# A minibinder for a Sediminibacterium hemerythrin-domain protein

Let's begin with a histidine. It sits on a helix of our target, a hemerythrin HHE cation binding domain-containing protein from Sediminibacterium, and our 65-residue minibinder gathers around it. All the structures you meet here, and every gain, loss or tie, are computed estimates rather than measurements.

The target sequence: MKRHIALQPLSREHHSGLLLAQLLRNDMPNYKGMPADTAGKIVYAKAYFQQTLLSHFEKEERIYEQCSGLTKELDTLLTEILAEHEALKQVFTQLDSVTTREDQLNEIGILLNDHIRKEEKQLFPMLEQYCDEALFEKFRLLL

The starting binder: MSKKLKKLYKKLKKSGQFDERQYKKMKNGNSTPEEVMSELENIDLEDFDDEDWDLYDELLRELLA

This is the structural model for those sequences.
């Protein structure tokens, strides 16, 4: 199966988000061309948040709002996903080059990885099941 | 490449989602993280099972570490 064309732009962005999640974890090797120390990882994560991740969440939130009320099952999952967006926004906003510890970065990496996998494995298939083509066309305009 | 990672790779090649020559160029060359991501973002995530997700993490390590 292929991801619905209207969701593909978001799904493509998930790849770089998964790379960020690996960068922040403490059980991963150093990656070529990427920061290796805690301070450098914080700088990278803050830049990615401001330049990419925040906009990514805003796009998702615009289309998720259009899905409210389609089914109870979908509403429950969307509530969970949106709470994860707020938690992630908070932890990225609080990143600080002086006070943030390596174990805090690891927790953020796990949270981000699990969030993206939940969207890809649970939410997006559910959107593909319950959204009609007219709604997907509206998503294209909102992204 | 591990036997498990070869399994993911063959799955992606069979579906036309991954070019073996591009993989080898990225692995043996000085590809930037941006160049690696530009190639990998063409991988469709719809049909990933739990094993595929674990092997995706291994693919990133193989290409970037």

That histidine is the target's His15, and the binder reaches it with its third helix, its fourth helix and the loop between them. To one side lie the target's N-terminus and a charged patch around Lys121. To the other lie the target's Leu19 and a loop bearing Tyr31.

A script picks the changes, always in the binder. We compare each variant with the parent sequence, meaning the best design so far.

## Around the target's Tyr31 loop

If the binder takes on Asp49Thr and Ala65Gln, its predicted engagement with the target is preserved. Binder position 49 makes no steady contact with either side chain. At the binder's C-terminus, alanine rests on the target's Pro29 and Tyr31, while glutamine keeps only Pro29. The exchange seems to cost little, and the parent sequence stays.

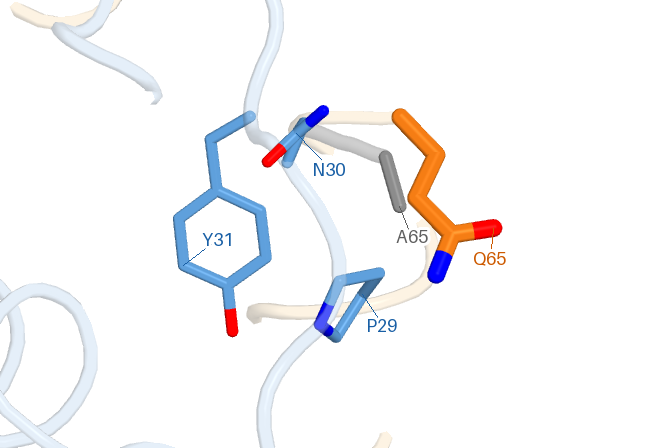
Ala65Gln beside the target's Pro29, Asn30 and Tyr31, with the old side chain gray, the new one orange and target residues blue. Each close-up shows one of several predicted models, with close polar atoms joined by dashes; a bond that most other predictions lack is treated as absent in the text.

Under Leu64Thr, the predicted affinity moves downward. The leucine, at the end of the fourth helix, lies against the target's Leu19 and Tyr31 and makes a backbone hydrogen bond with its Lys32. Threonine touches the same side chains but loses that bond, and the binder's Pro33 and Ala65 also lose contacts. A smaller, more polar residue probably fills this greasy spot less well, and we keep the leucine.

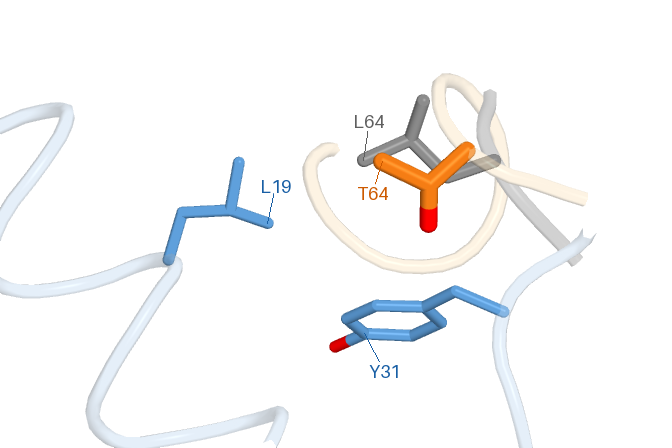
Leu64Thr with the target's Leu19 and Tyr31.

With Leu64Phe and Ala65Leu in place, modelled binding stays level. Phenylalanine keeps the target's Leu19 and the bond to Lys32, while Tyr31 is touched by the new leucine next door. A large hydrophobic residue looks acceptable at 64, at least in this pairing, but neither change is carried forward.

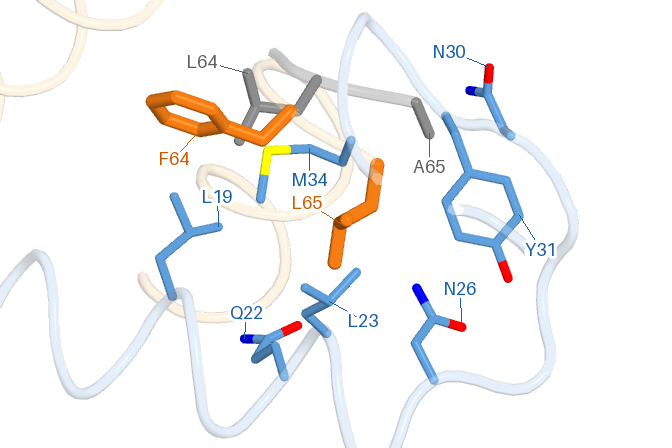
Leu64Phe and Ala65Leu near the target's Leu19, Tyr31 and Met34.

Introduced together, Pro33Phe and Asp49Thr are a predicted setback for binding. The binder's Pro33, in the third helix, sits against the target's Gly33 and Met34, and phenylalanine trades the glycine for Leu19. Position 49 still has no steady partner. We may suspect the bulky ring, since Asp49Thr was tolerated in another pair, but it is not tested alone. Both are dropped.

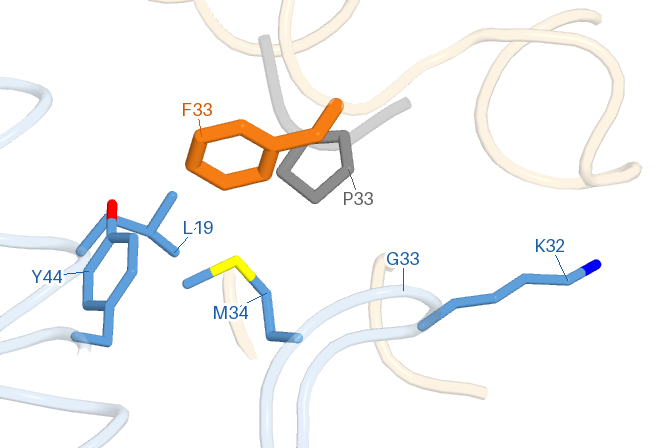
Pro33Phe among the target's Leu19, Gly33 and Met34.

If Arg61Thr is applied, binding is expected to stay flat. This fourth-helix arginine lies along the target's Met28, Pro29 and Tyr31 without forming a salt bridge. Threonine gives up Met28 and adds a hydrogen bond to Tyr31, while contacts at the target's N-terminus reshuffle. Gains and losses may cancel, and the parent sequence stands.

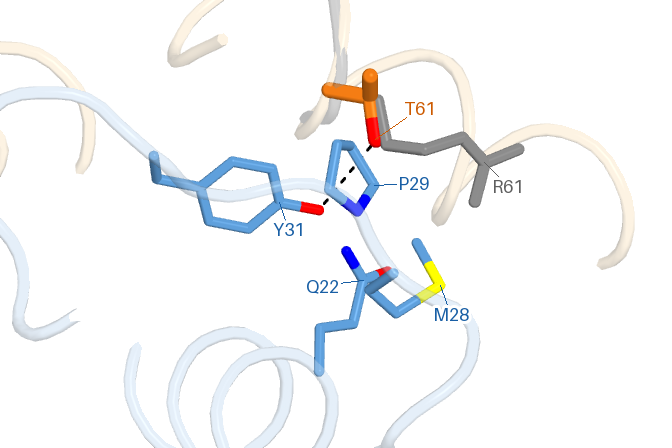
Arg61Thr next to the target's Met28, Pro29 and Tyr31.

## The surroundings of the target's His15

Carrying Glu41Thr and Leu45Ile, the binder is predicted to attach far less firmly. In the parent sequence, Glu41 in the third helix leans on the target's Arg12 and His15, and Leu45 in the loop lies against its His15 and Glu120. The variant cannot be placed reliably, so we have no new contacts to read. Both replacements branch close to the backbone, which might spoil the fit, but either could be responsible. We keep neither.

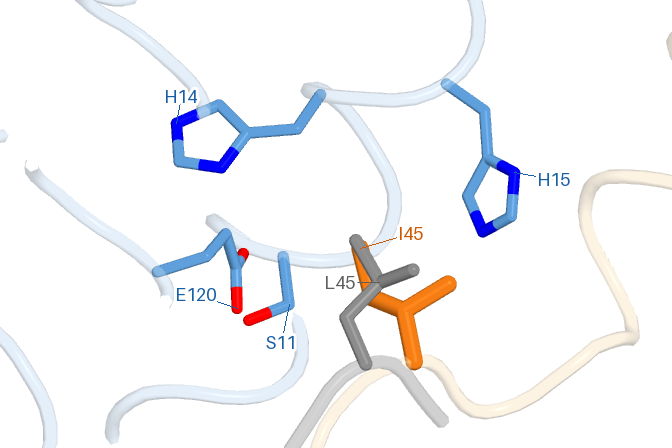
Leu45Ile near the target's His15 and Glu120.

If the binder takes on Met26Phe and Glu41Gln, its engagement will likely be preserved. Position 26, in the second helix, has no steady target contact before or after. Glutamine at 41 touches the target's Arg12 and His15 just as glutamate does, which suggests that shape matters more there than charge. The parent sequence is unchanged.

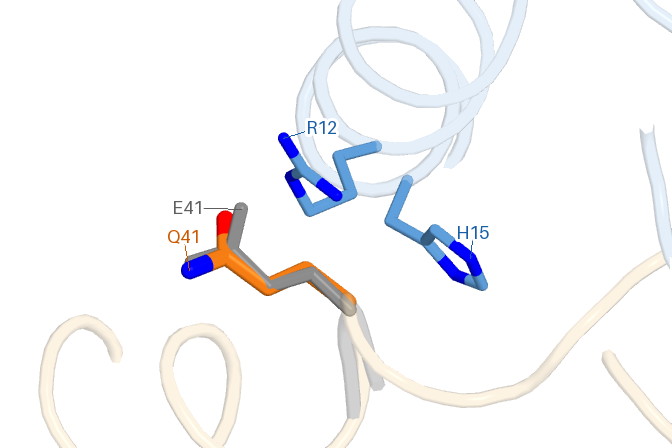
Glu41Gln with the target's Arg12 and His15.

Under Asp50Tyr and Tyr56His, computed affinity moves sharply downward. Both positions are in the fourth helix. Asp50 forms a salt bridge with the target's Lys121, while Tyr56 hydrogen-bonds to its His15 and presses on His15 and Leu18. The variant yields no trustworthy complex. Removing the charge or shortening the aromatic side chain could each do harm, and we cannot separate them. Both original residues stay.

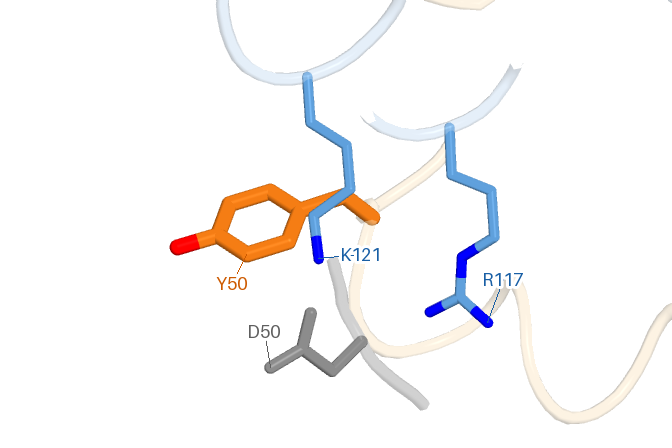
Asp50Tyr near the target's Arg117 and Lys121, with the variant laid onto the earlier design's pose.

## The binder's last helix and the loop before it

With Arg61Gln and Leu64Glu in place, predicted binding falls steeply. Glutamine at 61 keeps the target's Met28 and Pro29 but loses Tyr31. Glutamate at 64 touches Pro29 and Tyr31, having lost Leu19 and the backbone bond to Lys32, and the binder's Ala65 comes away too. A charge in a hydrophobic spot is a plausible cause, though the glutamine may contribute. We discard the pair.

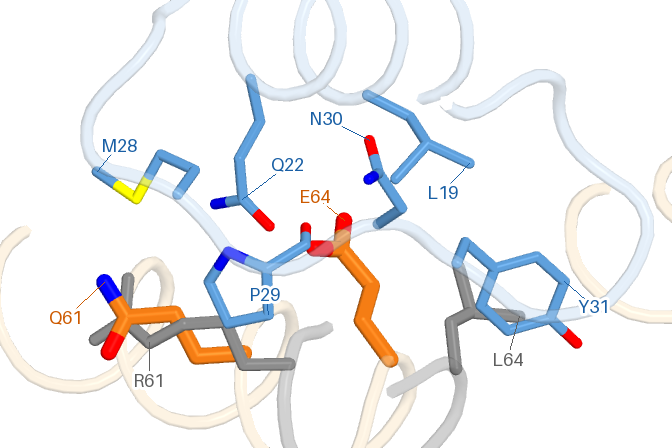
Leu64Glu and Arg61Gln by the target's Leu19, Met28, Pro29 and Tyr31.

Introduced into this binder, Asp44Glu and Ala65Tyr are a major predicted setback. The loop aspartate lies against the target's Lys2 and Arg3 and hydrogen-bonds to the Arg3 backbone. Glutamate retains the bond but no longer packs against Arg3, and tyrosine at 65 keeps the target's Pro29 but loses Tyr31. Such modest shifts do not explain so large a drop. Neither change survives.

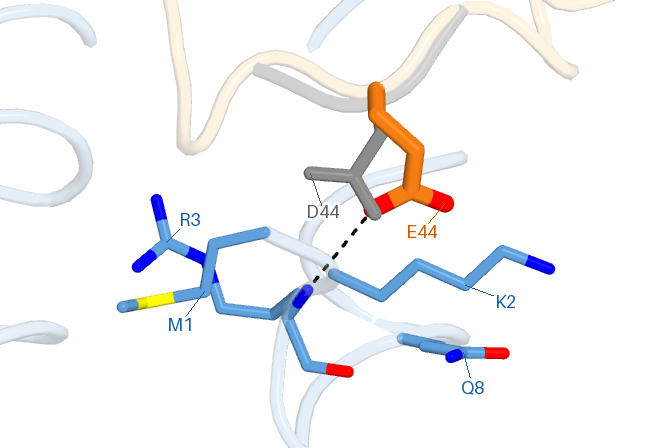
Asp44Glu beside the target's Met1, Lys2 and Arg3.

If Leu45Lys is applied, binding is expected to go down a long way. Here a single change removes the leucine that lies against the target's His15 and Glu120, and no dependable arrangement of the two proteins emerges. You might expect lysine to pair with that glutamate, but the spot appears to need leucine's particular hydrophobic shape, which would also fit the isoleucine variant. Leu45 stays.

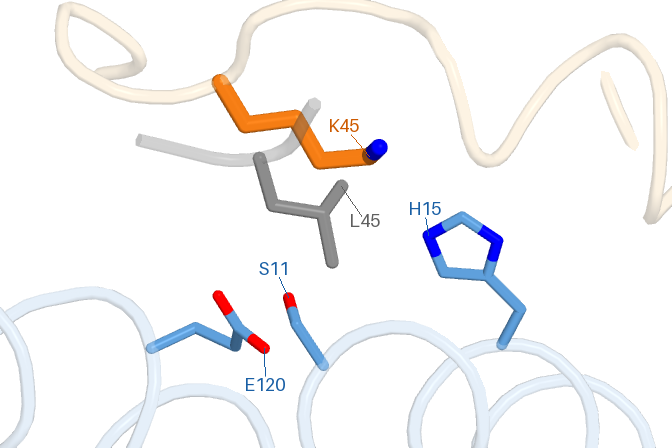
Leu45Lys with the target's Ser11, His15 and Glu120.

Carrying Glu46Ala and Leu60Val, the binder is predicted to attach more firmly. The loop glutamate has a salt bridge with the target's Arg3, but it also sits near the like-charged Glu128. Alanine gives up both while still touching the target's Met1, Lys2 and Arg3. In the fourth helix, valine keeps leucine's contact with the target's Gln22 and adds Tyr31, and the binder's Asp57 gains a salt bridge to the target's Arg25. Less repulsion, a closer helix fit or both could be at work. This variant becomes the parent sequence.

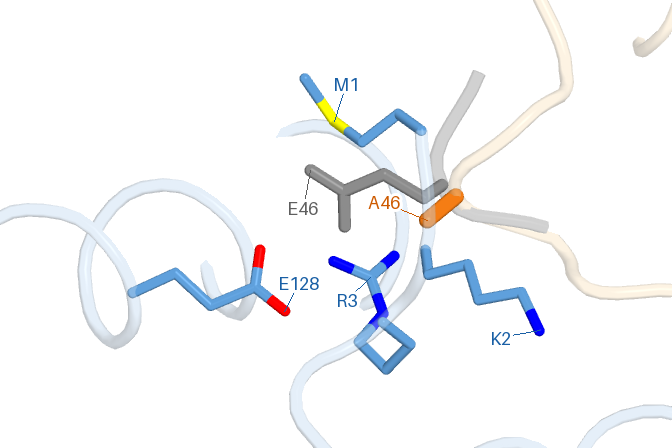
Glu46Ala near the target's Met1, Lys2, Arg3 and Glu128.

If this new parent takes on Arg61Thr, its engagement will likely be enhanced. Arginine now touches only the target's Pro29 and Tyr31, so threonine keeps both and adds its hydrogen bond to Tyr31, although the binder's Asp44 loses its packing on the target's Arg3. Remember that the same change was neutral earlier. Perhaps the bond pays off now because there is no Met28 contact to surrender. We carry Thr61 forward.

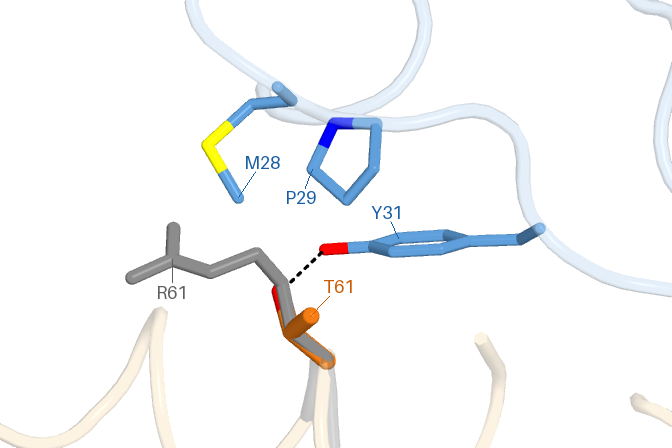
Arg61Thr against the target's Met28, Pro29 and Tyr31.

## The target's Leu19 and Gln22

Under Asn42Asp and Leu64Ala, the modelled affinity moves downward. At 42, in the third helix, asparagine has no steady contact and aspartate only grazes the target's Arg12. Alanine at 64 keeps the target's Tyr31 and the backbone bond to Lys32, but cannot reach Leu19. That lost packing is the likelier cause, though this pair cannot settle it. The parent sequence holds.

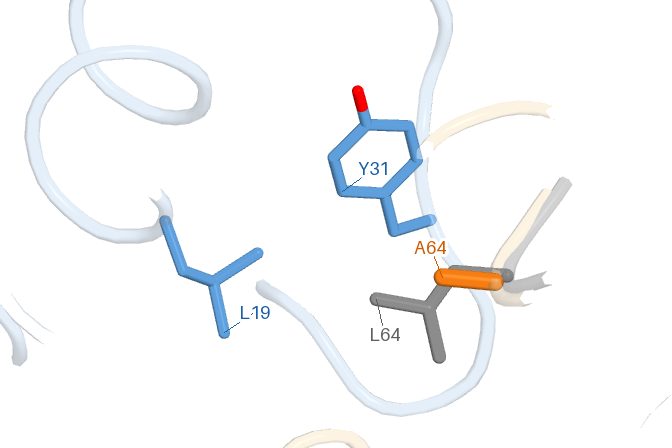
Leu64Ala by the target's Leu19 and Tyr31.

With Pro33Phe and Asp57Glu in place, computed binding falls a great deal. By now Asp57, in the fourth helix, hydrogen-bonds to the target's Gln22, touches Gln22 and Met28, and forms salt bridges with Arg25 and Arg117. The longer glutamate keeps all but the hydrogen bond. Phenylalanine again trades the target's Gly33 for Leu19, and the binder's Glu41, Trp53 and Val60 lose contacts. The pair may nudge the helices out of position, and we keep neither change.

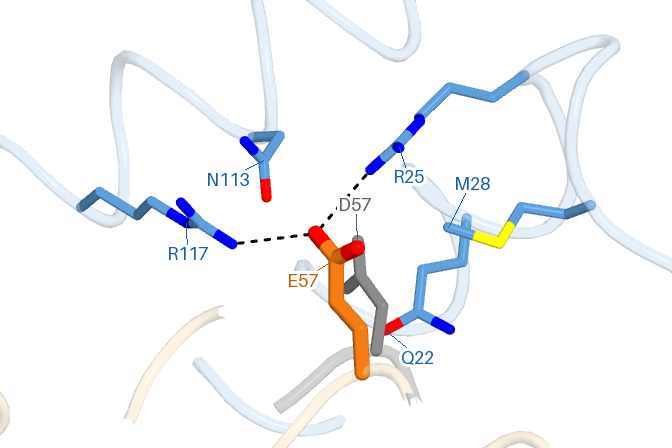
Asp57Glu among the target's Gln22, Arg25, Met28 and Arg117.

Introduced alone, Met37Gly is a predicted setback for binding. Methionine stretches from the third helix across the target's His15, Ser16 and Leu19, whereas glycine holds no steady contact. The binder's Leu40 picks up packing on His15, evidently without making up the difference. Glycine probably leaves a gap and may loosen the helix, so Met37 remains.

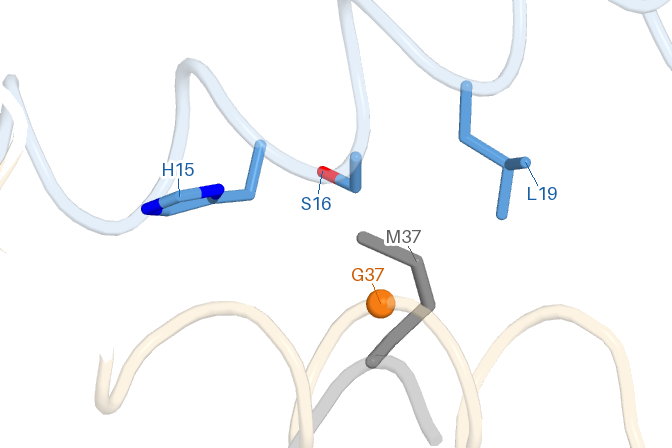
Met37Gly with the target's His15, Ser16 and Leu19.

If Leu64Ala is applied by itself, binding is expected to go down sharply. The target's Leu19 is lost again, and the binder's Thr61 lets go of the target's Tyr31, hydrogen bond included. The backbone bond to Lys32 survives, so that bond is apparently not enough. The leucine side chain seems to seat this whole end of the helix, and it stays.

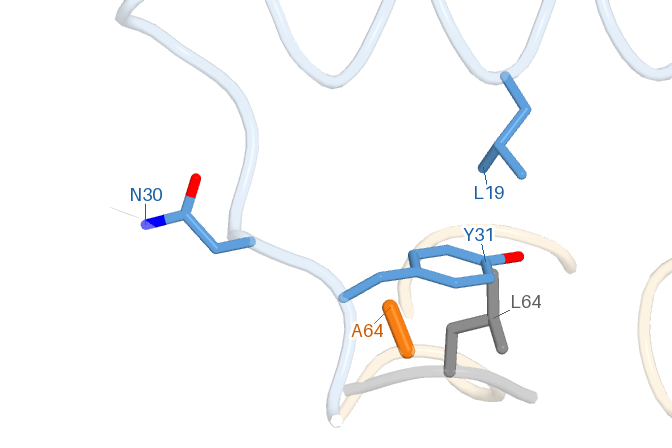
Leu64Ala near the target's Leu19, Asn30 and Tyr31.

Carrying Pro33Phe and Leu64Ala, the binder is predicted to attach less firmly. Alanine again misses the target's Leu19, but phenylalanine now touches Leu19, Tyr31 and Met34, and the binder's Leu40 and Val60 also meet Leu19. The drop is milder than with Leu64Ala alone, so these residues may partly fill the vacancy. Be cautious, though, because the pairing with Asn42Asp was milder too. We retain the parent sequence.

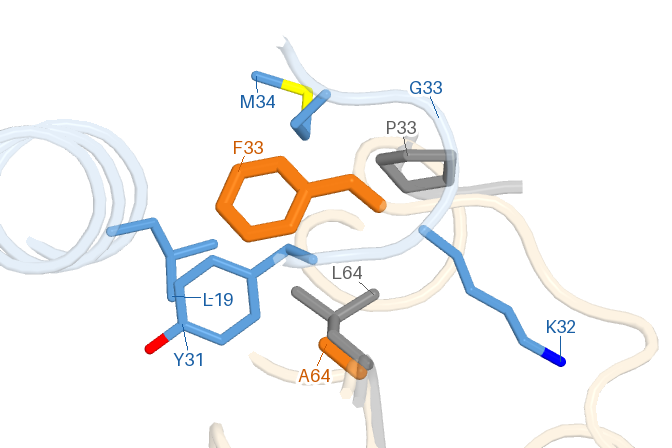
Pro33Phe and Leu64Ala around the target's Leu19, Tyr31 and Met34.

## The interface as a whole

The best design overall carries Glu46Ala, Leu60Val and Arg61Thr. It is predicted to bind better than the starting binder, and its interface is modelled with confidence.

Its sequence: MSKKLKKLYKKLKKSGQFDERQYKKMKNGNSTPEEVMSELENIDLADFDDEDWDLYDELVTELLA

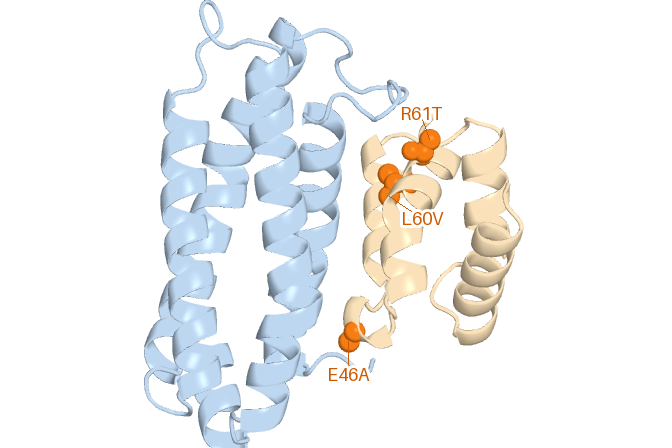
The final complex, with the target pale blue, the binder pale orange and the side chains that differ from the start as orange spheres.

So what does this target want? The predictions favor hydrophobic cover around its His15 and Leu19, supplied by the binder's Met37, Leu45 and a large nonpolar residue at 64. The binder's Tyr56 adds a hydrogen bond to His15, and position 41 appears to accept glutamate or glutamine. The binder's Trp53 spans the target's Leu18, Arg117, Glu120 and Lys121, but no variant tests it.

Around that core, the predictions favor keeping aspartates at binder positions 44, 50 and 57, facing the target's basic residues, though each is changed only as part of a pair. They also favor alanine at 46 together with valine at 60 and, in that setting, a threonine at 61 that hydrogen-bonds to the target's Tyr31.

They argue against a lysine at 45, against stripping the side chain from 37, and against small or polar residues at 64. Phenylalanine at 33 deserves caution, since every variant containing it is predicted to fall short of its parent sequence.